Substitutions in a nanobody designed against a lactoylglutathione lyase family enzyme

The starting design is a 121-residue nanobody (VHH) that sits against a mostly helical surface of its target, a catechol 2,3-dioxygenase-like lactoylglutathione lyase family enzyme from Pseudomonadota. All structures and effects described here are predictions from models and have not been checked by experiment.

Target sequence: MLHHISFAVTDLARSIAFYDAVMAPLGFRRVWSHDSGAGYGIEDDNESFAIKQRELVQISPSGFHLAFAAPTQDAVVAFHAAALAQGGSDKGAPGLRPDYGDAYFAAFVLDPDGYWIEAVINGR

Starting nanobody sequence: EVQLVESGGGLVQPGGSLRLSCAASGFTSSEVLQGWFRQAPGQEREFVAAIITSNDRLDYSDSAEGRFTISRDNAKNTVYLQMNSLKPEDTGVYFCARLLFDSGYRYEFVWGQGTQVTVSS

Structure prediction before any mutation:
């Protein structure tokens, strides 16, 4: 369905430190990097998520977020803790979200540029 | 290397209380989270409670909120889980865990062996 997603970021080194930390618990790693960007995924040079440095970043003020798949509740908890340690902001502690389903377990943070991101396991 | 040892589990009647302890040995300067998880037979391990080390933030699962309290004693390198108003649904093996930042820029859990909590029917 989605091939990949790319975020514009204002400080690439800061965002690499952040995304290296939050992607690892989810089972993803940095699969390429260069002076103006980095990509995350499973296979070398084959990203599903990328960050690219830009001088100006504008994010929709309403309704946008990106959810990353998590393999376990442990991964969701680690994602949230790593994000807070690396300059993210809390927007929802790890927990069940019954309105989305009985097994929907998720955490929400803002990344360093203010993107709403989520890690979620659903229907294990 | 870090080793975690849980204690304080046992058999308790519904409505009762238990206090779990998790003593750590070894070097832990890179940890970002100290917490508790549990696993009932035939189920996957689930989150119970955590302390975020950088700001002492406390996070609880919905089932633990209002009944369980996580705390720590840094001098003893020990984390506690006070469990009140226990229910049969709380039965399981309770694991303490620490999330460590390793030198490869990865966060990895270290787990204890677990302590059995049984809330009798």

Residues are numbered sequentially along each chain, not by an antibody scheme. An alanine-rich target helix forms the center of the site. Binder Leu33 (CDR1) and Ile52 (CDR2) rest on its Ala81, and Leu99 and Phe109 (CDR3) cover its Ala78. Binder Phe37, Phe109 and Trp111 surround target Asp74, which forms a salt bridge with framework Arg45. Binder Phe47 lies against target Val77 and Phe105 and makes a backbone hydrogen bond to Gln73. Binder Arg57 pairs with target Asp90, while binder Tyr107 contacts target Ala21 and Ala82 and hydrogen-bonds to Gln86. Each variant is made from, and compared with, the best design so far, called the template.

S29Y+V32L is predicted to be neutral. In CDR1, neither serine nor tyrosine at position 29 keeps a steady contact with the target. Binder Val32 only grazes target Ala85, whereas leucine lies against Ala82 and Ala85. The added contact brings the pair no evident advantage, and the template is unchanged.

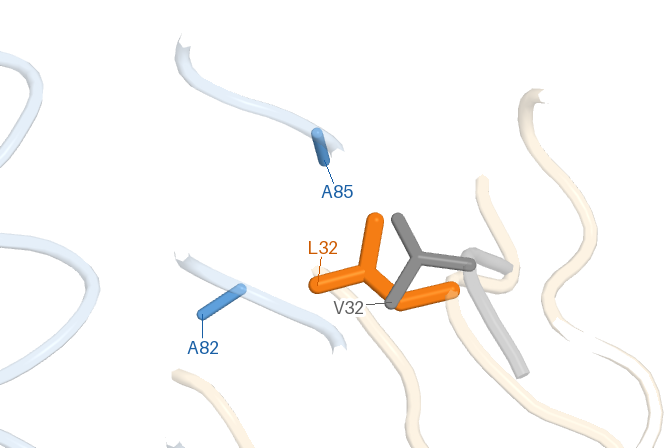
V32L beside target Ala82 and Ala85, with the old side chain in gray, the new one in orange and target residues in blue. Only one of the repeated predictions is pictured each time, with dashes for its possible hydrogen bonds; some don't hold up in repeat predictions, and the text doesn't count them.

R57K is predicted to be deleterious. Like arginine, lysine at this CDR2 position contacts Asp90 on a target strand and forms a salt bridge with it, so the contacts do not explain the loss. The flat guanidinium group may offer better hydrogen-bond geometry than an amine. Arg57 is retained.

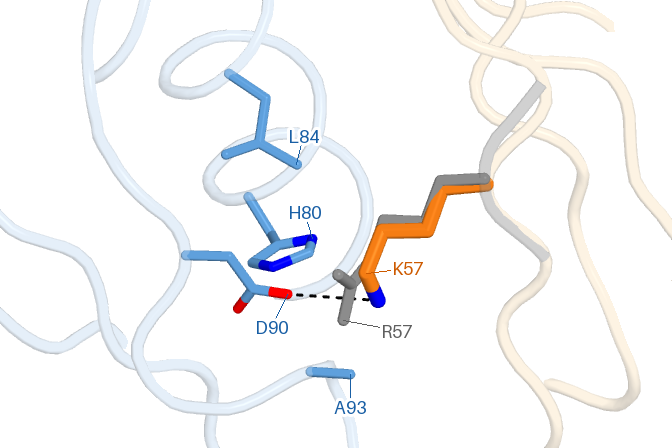
R57K with target His80, Leu84, Asp90 and Ala93.

With L33F, predicted affinity falls sharply. Binder Leu33 rests on target Ala81 in the template, but the variant cannot be placed reliably on the target. A rigid aromatic ring may be too bulky for the space against the helix, and leucine stays.

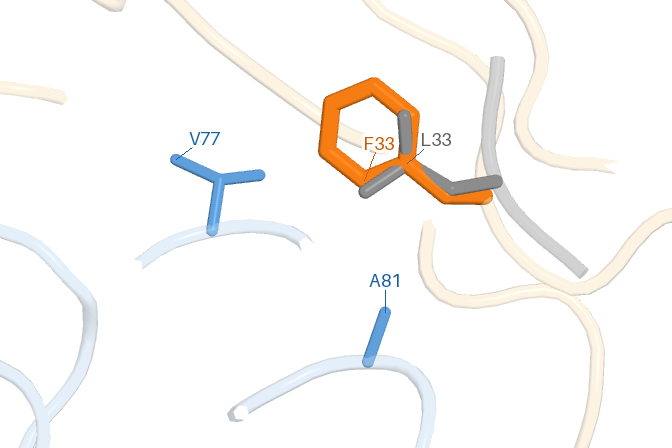
L33F with target Val77 and Ala81.

With S54V, predicted affinity rises. Ser54 in CDR2 has no persistent target contact, whereas valine reaches target Leu84, plausibly covering a nonpolar patch that a small polar side chain leaves exposed. Binder Val32 and Tyr107 also settle against target Ala85. Binder Ile52 leaves target Ala81, and Arg57 loses its close packing with target Asp90 while keeping the salt bridge. This variant becomes the template.

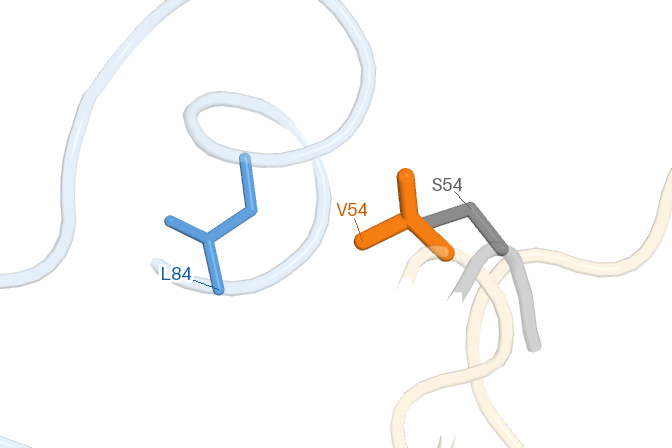
S54V with target Leu84.

R57H is predicted to be strongly deleterious and is not kept. The salt bridge to target Asp90 disappears, and the shorter, mostly uncharged histidine scarcely reaches that residue. Binder Asp59 now lies close to the same carboxylate, so an attraction may have been exchanged for a repulsion. Binder Ile52 regains target Ala81, while Tyr107 loses target Ala85.

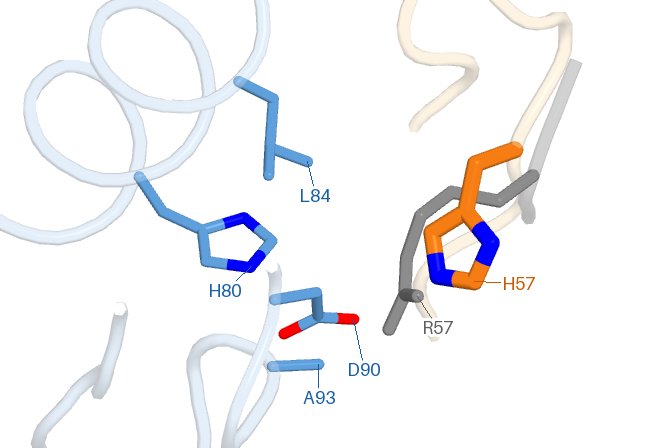
R57H with target His80, Leu84, Asp90 and Ala93.

Predicted affinity falls steeply with L33V. Where leucine sits firmly on target Ala81, the shorter valine only brushes Val77 and Ala81. Binder Val32 moves from target Ala85 to Ala81, binder Tyr107 also leaves Ala85, and the salt bridge from binder Arg45 to target Asp74 is lost. These wider changes suggest that Leu33 helps set how the nanobody sits along the helix. The template stands.

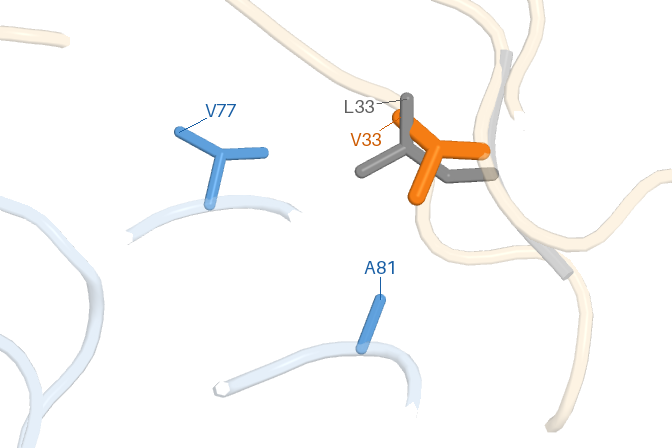
L33V with target Val77 and Ala81.

V32M is predicted to be deleterious. Valine's firm contact with target Ala85 gives way to glancing contacts with Ala81, Ala82 and Ala85. Binder Tyr107 loses Ala85, although Arg57 draws closer to target Asp90. Flexible methionine may sweep over this shallow surface without settling, and it is not carried forward.

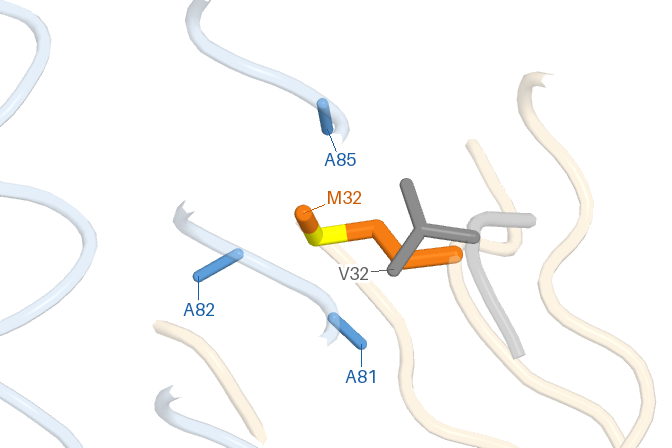
V32M with target Ala81, Ala82 and Ala85.

L33I causes a large fall in predicted affinity. Isoleucine keeps the contact with target Ala81 and adds Val77, but binder Val32 again shifts to Ala81, and both it and Tyr107 lose target Ala85. Since isoleucine matches leucine in size and is similarly hydrophobic, shape is the likely cause: branching next to the backbone, as in valine, seems to fit poorly here. Leu33 remains.

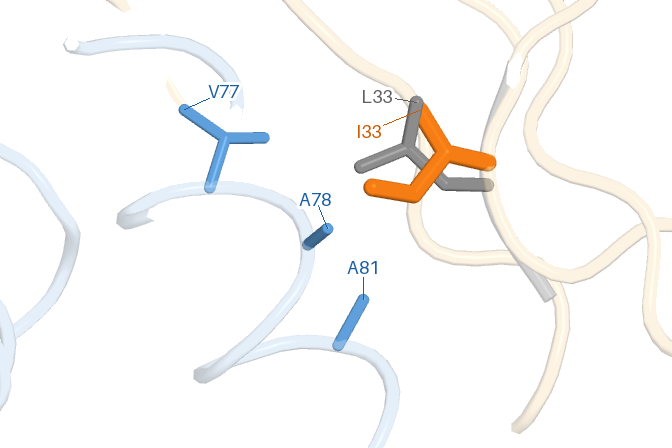
L33I with target Val77, Ala78 and Ala81.

L33M+Y107F is predicted to be strongly deleterious and is discarded. It replaces the leucine on target Ala81 and removes the CDR3 hydroxyl that can bond to target Gln86. No dependable model of the complex emerges, so the new contacts are unknown, and this variant cannot separate the effects of its substitutions.

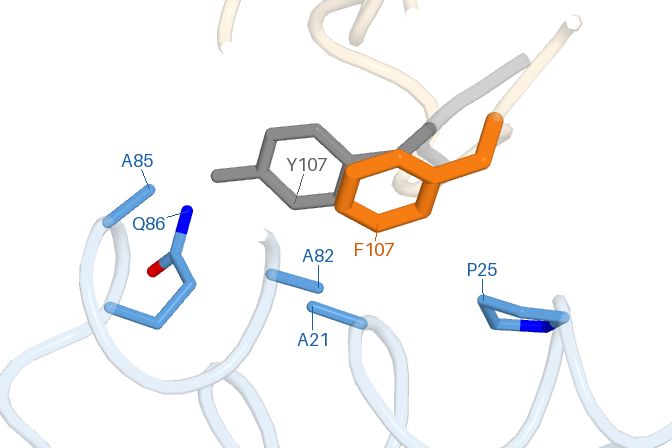
Y107F with target Ala21, Pro25, Ala82, Ala85 and Gln86.

For L99E, predicted affinity falls greatly. Leu99 in CDR3 covers target Ala78, and with glutamate the placement of the nanobody becomes uncertain. Burying a carboxylate against a methyl group would probably cost hydration without supplying a polar partner. The template keeps Leu99.

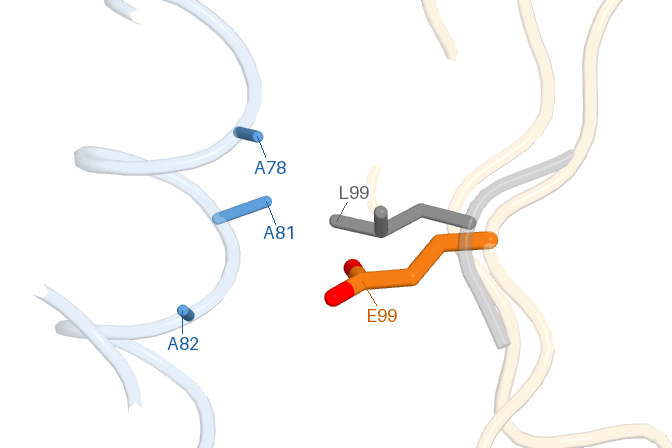
L99E, with the variant laid onto the earlier design's pose, beside target Ala78, Ala81 and Ala82.

Y107G is predicted to be neutral. The tyrosine's contacts with target Ala21, Ala82 and Ala85 vanish along with its hydrogen bond to Gln86, and glycine only skims Pro25. However, binder Phe101 now covers target Ala21 and Ala82, which may compensate for the missing ring. The template retains Tyr107.

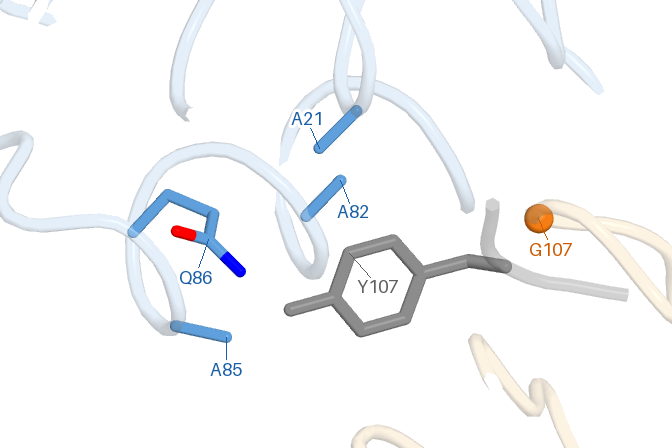
Y107G with target Ala21, Ala82, Ala85 and Gln86.

With E31D+Y107F, predicted affinity falls. Position 31 in CDR1 has no stable target contact before or after. Phe107 preserves the packing against target Ala21, Ala82 and Ala85 but lacks the hydrogen bond to Gln86, and binder Arg57 gains packing against target Asp90. The missing bond is at most a partial explanation, because glycine also lacks it and E31D may contribute. Neither substitution is kept.

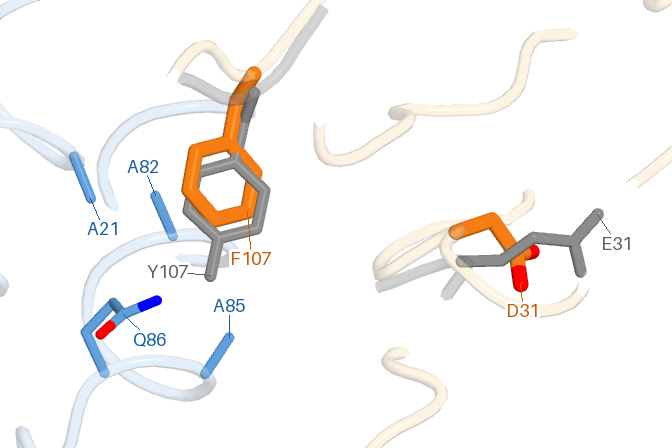
E31D+Y107F with target Ala21, Ala82, Ala85 and Gln86.

V32I is predicted to be beneficial. Valine rests only on target Ala85, whereas isoleucine spans Ala81, Ala82 and Ala85, although binder Tyr107 gives up Ala85. Size alone is an unlikely explanation, given that methionine is deleterious and the leucine-containing pair is neutral on an earlier template. Isoleucine may combine the restricted motion of valine with a longer reach. This variant becomes the template.

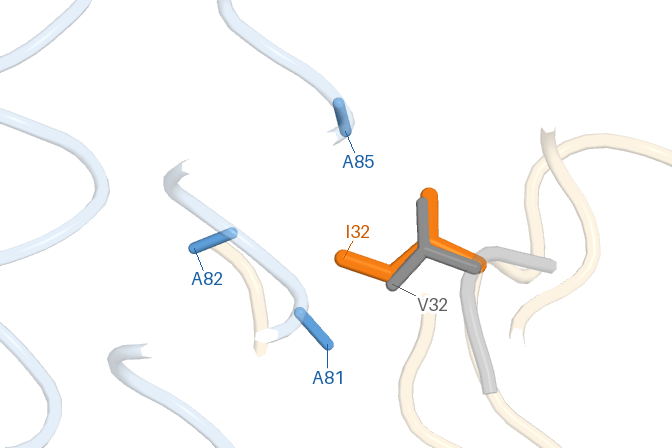
V32I with target Ala81, Ala82 and Ala85.

Predicted affinity rises with Q34L+Y105G, and both substitutions enter the template. Neither binder position 34 (CDR1) nor 105 (CDR3) touches the target steadily in either form, so direct contacts do not account for the gain. An effect on the nanobody's internal packing or loop conformation is possible, but neither substitution can be credited separately.

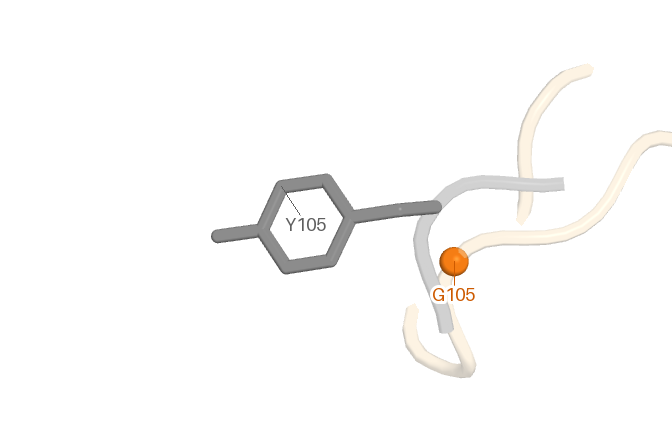
Y105G in the binder, with no target residue close enough to be drawn.

L33Y+V54M is predicted to be strongly deleterious and is not adopted. Tyr33 still contacts target Ala81, but Met54 trades valine's hold on target Leu84 for a marginal contact with Ala85. The nanobody shifts: its Ile32 leaves target Ala81 and Ala82, and its Phe37 leaves Asp74, while binder Glu44, Ile52 and Leu99 meet target Leu96, Ala85 and Ala82, respectively. Crowding by a ring at position 33 would agree with L33F, although V54M may share responsibility.

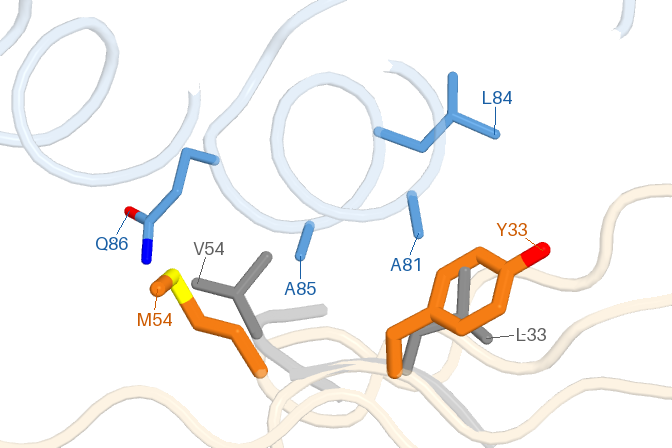
L33Y+V54M, with the old binder laid onto the new pose, beside target Ala81, Leu84, Ala85 and Gln86.

The best design carries V32I+Q34L+S54V+Y105G. It is predicted to be far better than the starting design, and its interface is modelled with confidence.

Final nanobody sequence: EVQLVESGGGLVQPGGSLRLSCAASGFTSSEILLGWFRQAPGQEREFVAAIITVNDRLDYSDSAEGRFTISRDNAKNTVYLQMNSLKPEDTGVYFCARLLFDSGGRYEFVWGQGTQVTVSS

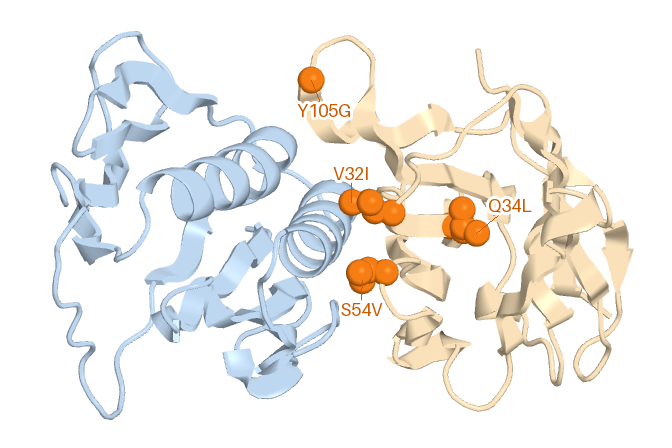
The whole final complex, with the target in pale blue, the binder in pale orange and side chains that differ from the start as orange spheres.

Against this target, the predictions favor closely fitted nonpolar side chains along the helix from Val77 to Ala85. On the binder, that means leucine at 33 over target Ala81, isoleucine at 32 across the neighboring alanines, valine at 54 against target Leu84, and leucine at 99 over target Ala78. Arginine is preferred to lysine or histidine at binder position 57, opposite target Asp90. Binder Phe37, Arg45, Phe47, Phe109 and Trp111 form the interface around target Asp74 and Val77, although no variant tests them. Binder Tyr107 appears dispensable when another ring can take its place, and Leu34 with Gly105 is favored as a pair despite lacking steady target contacts. The predictions argue against aromatic or beta-branched residues at binder position 33, methionine at 32 and a negative charge at 99.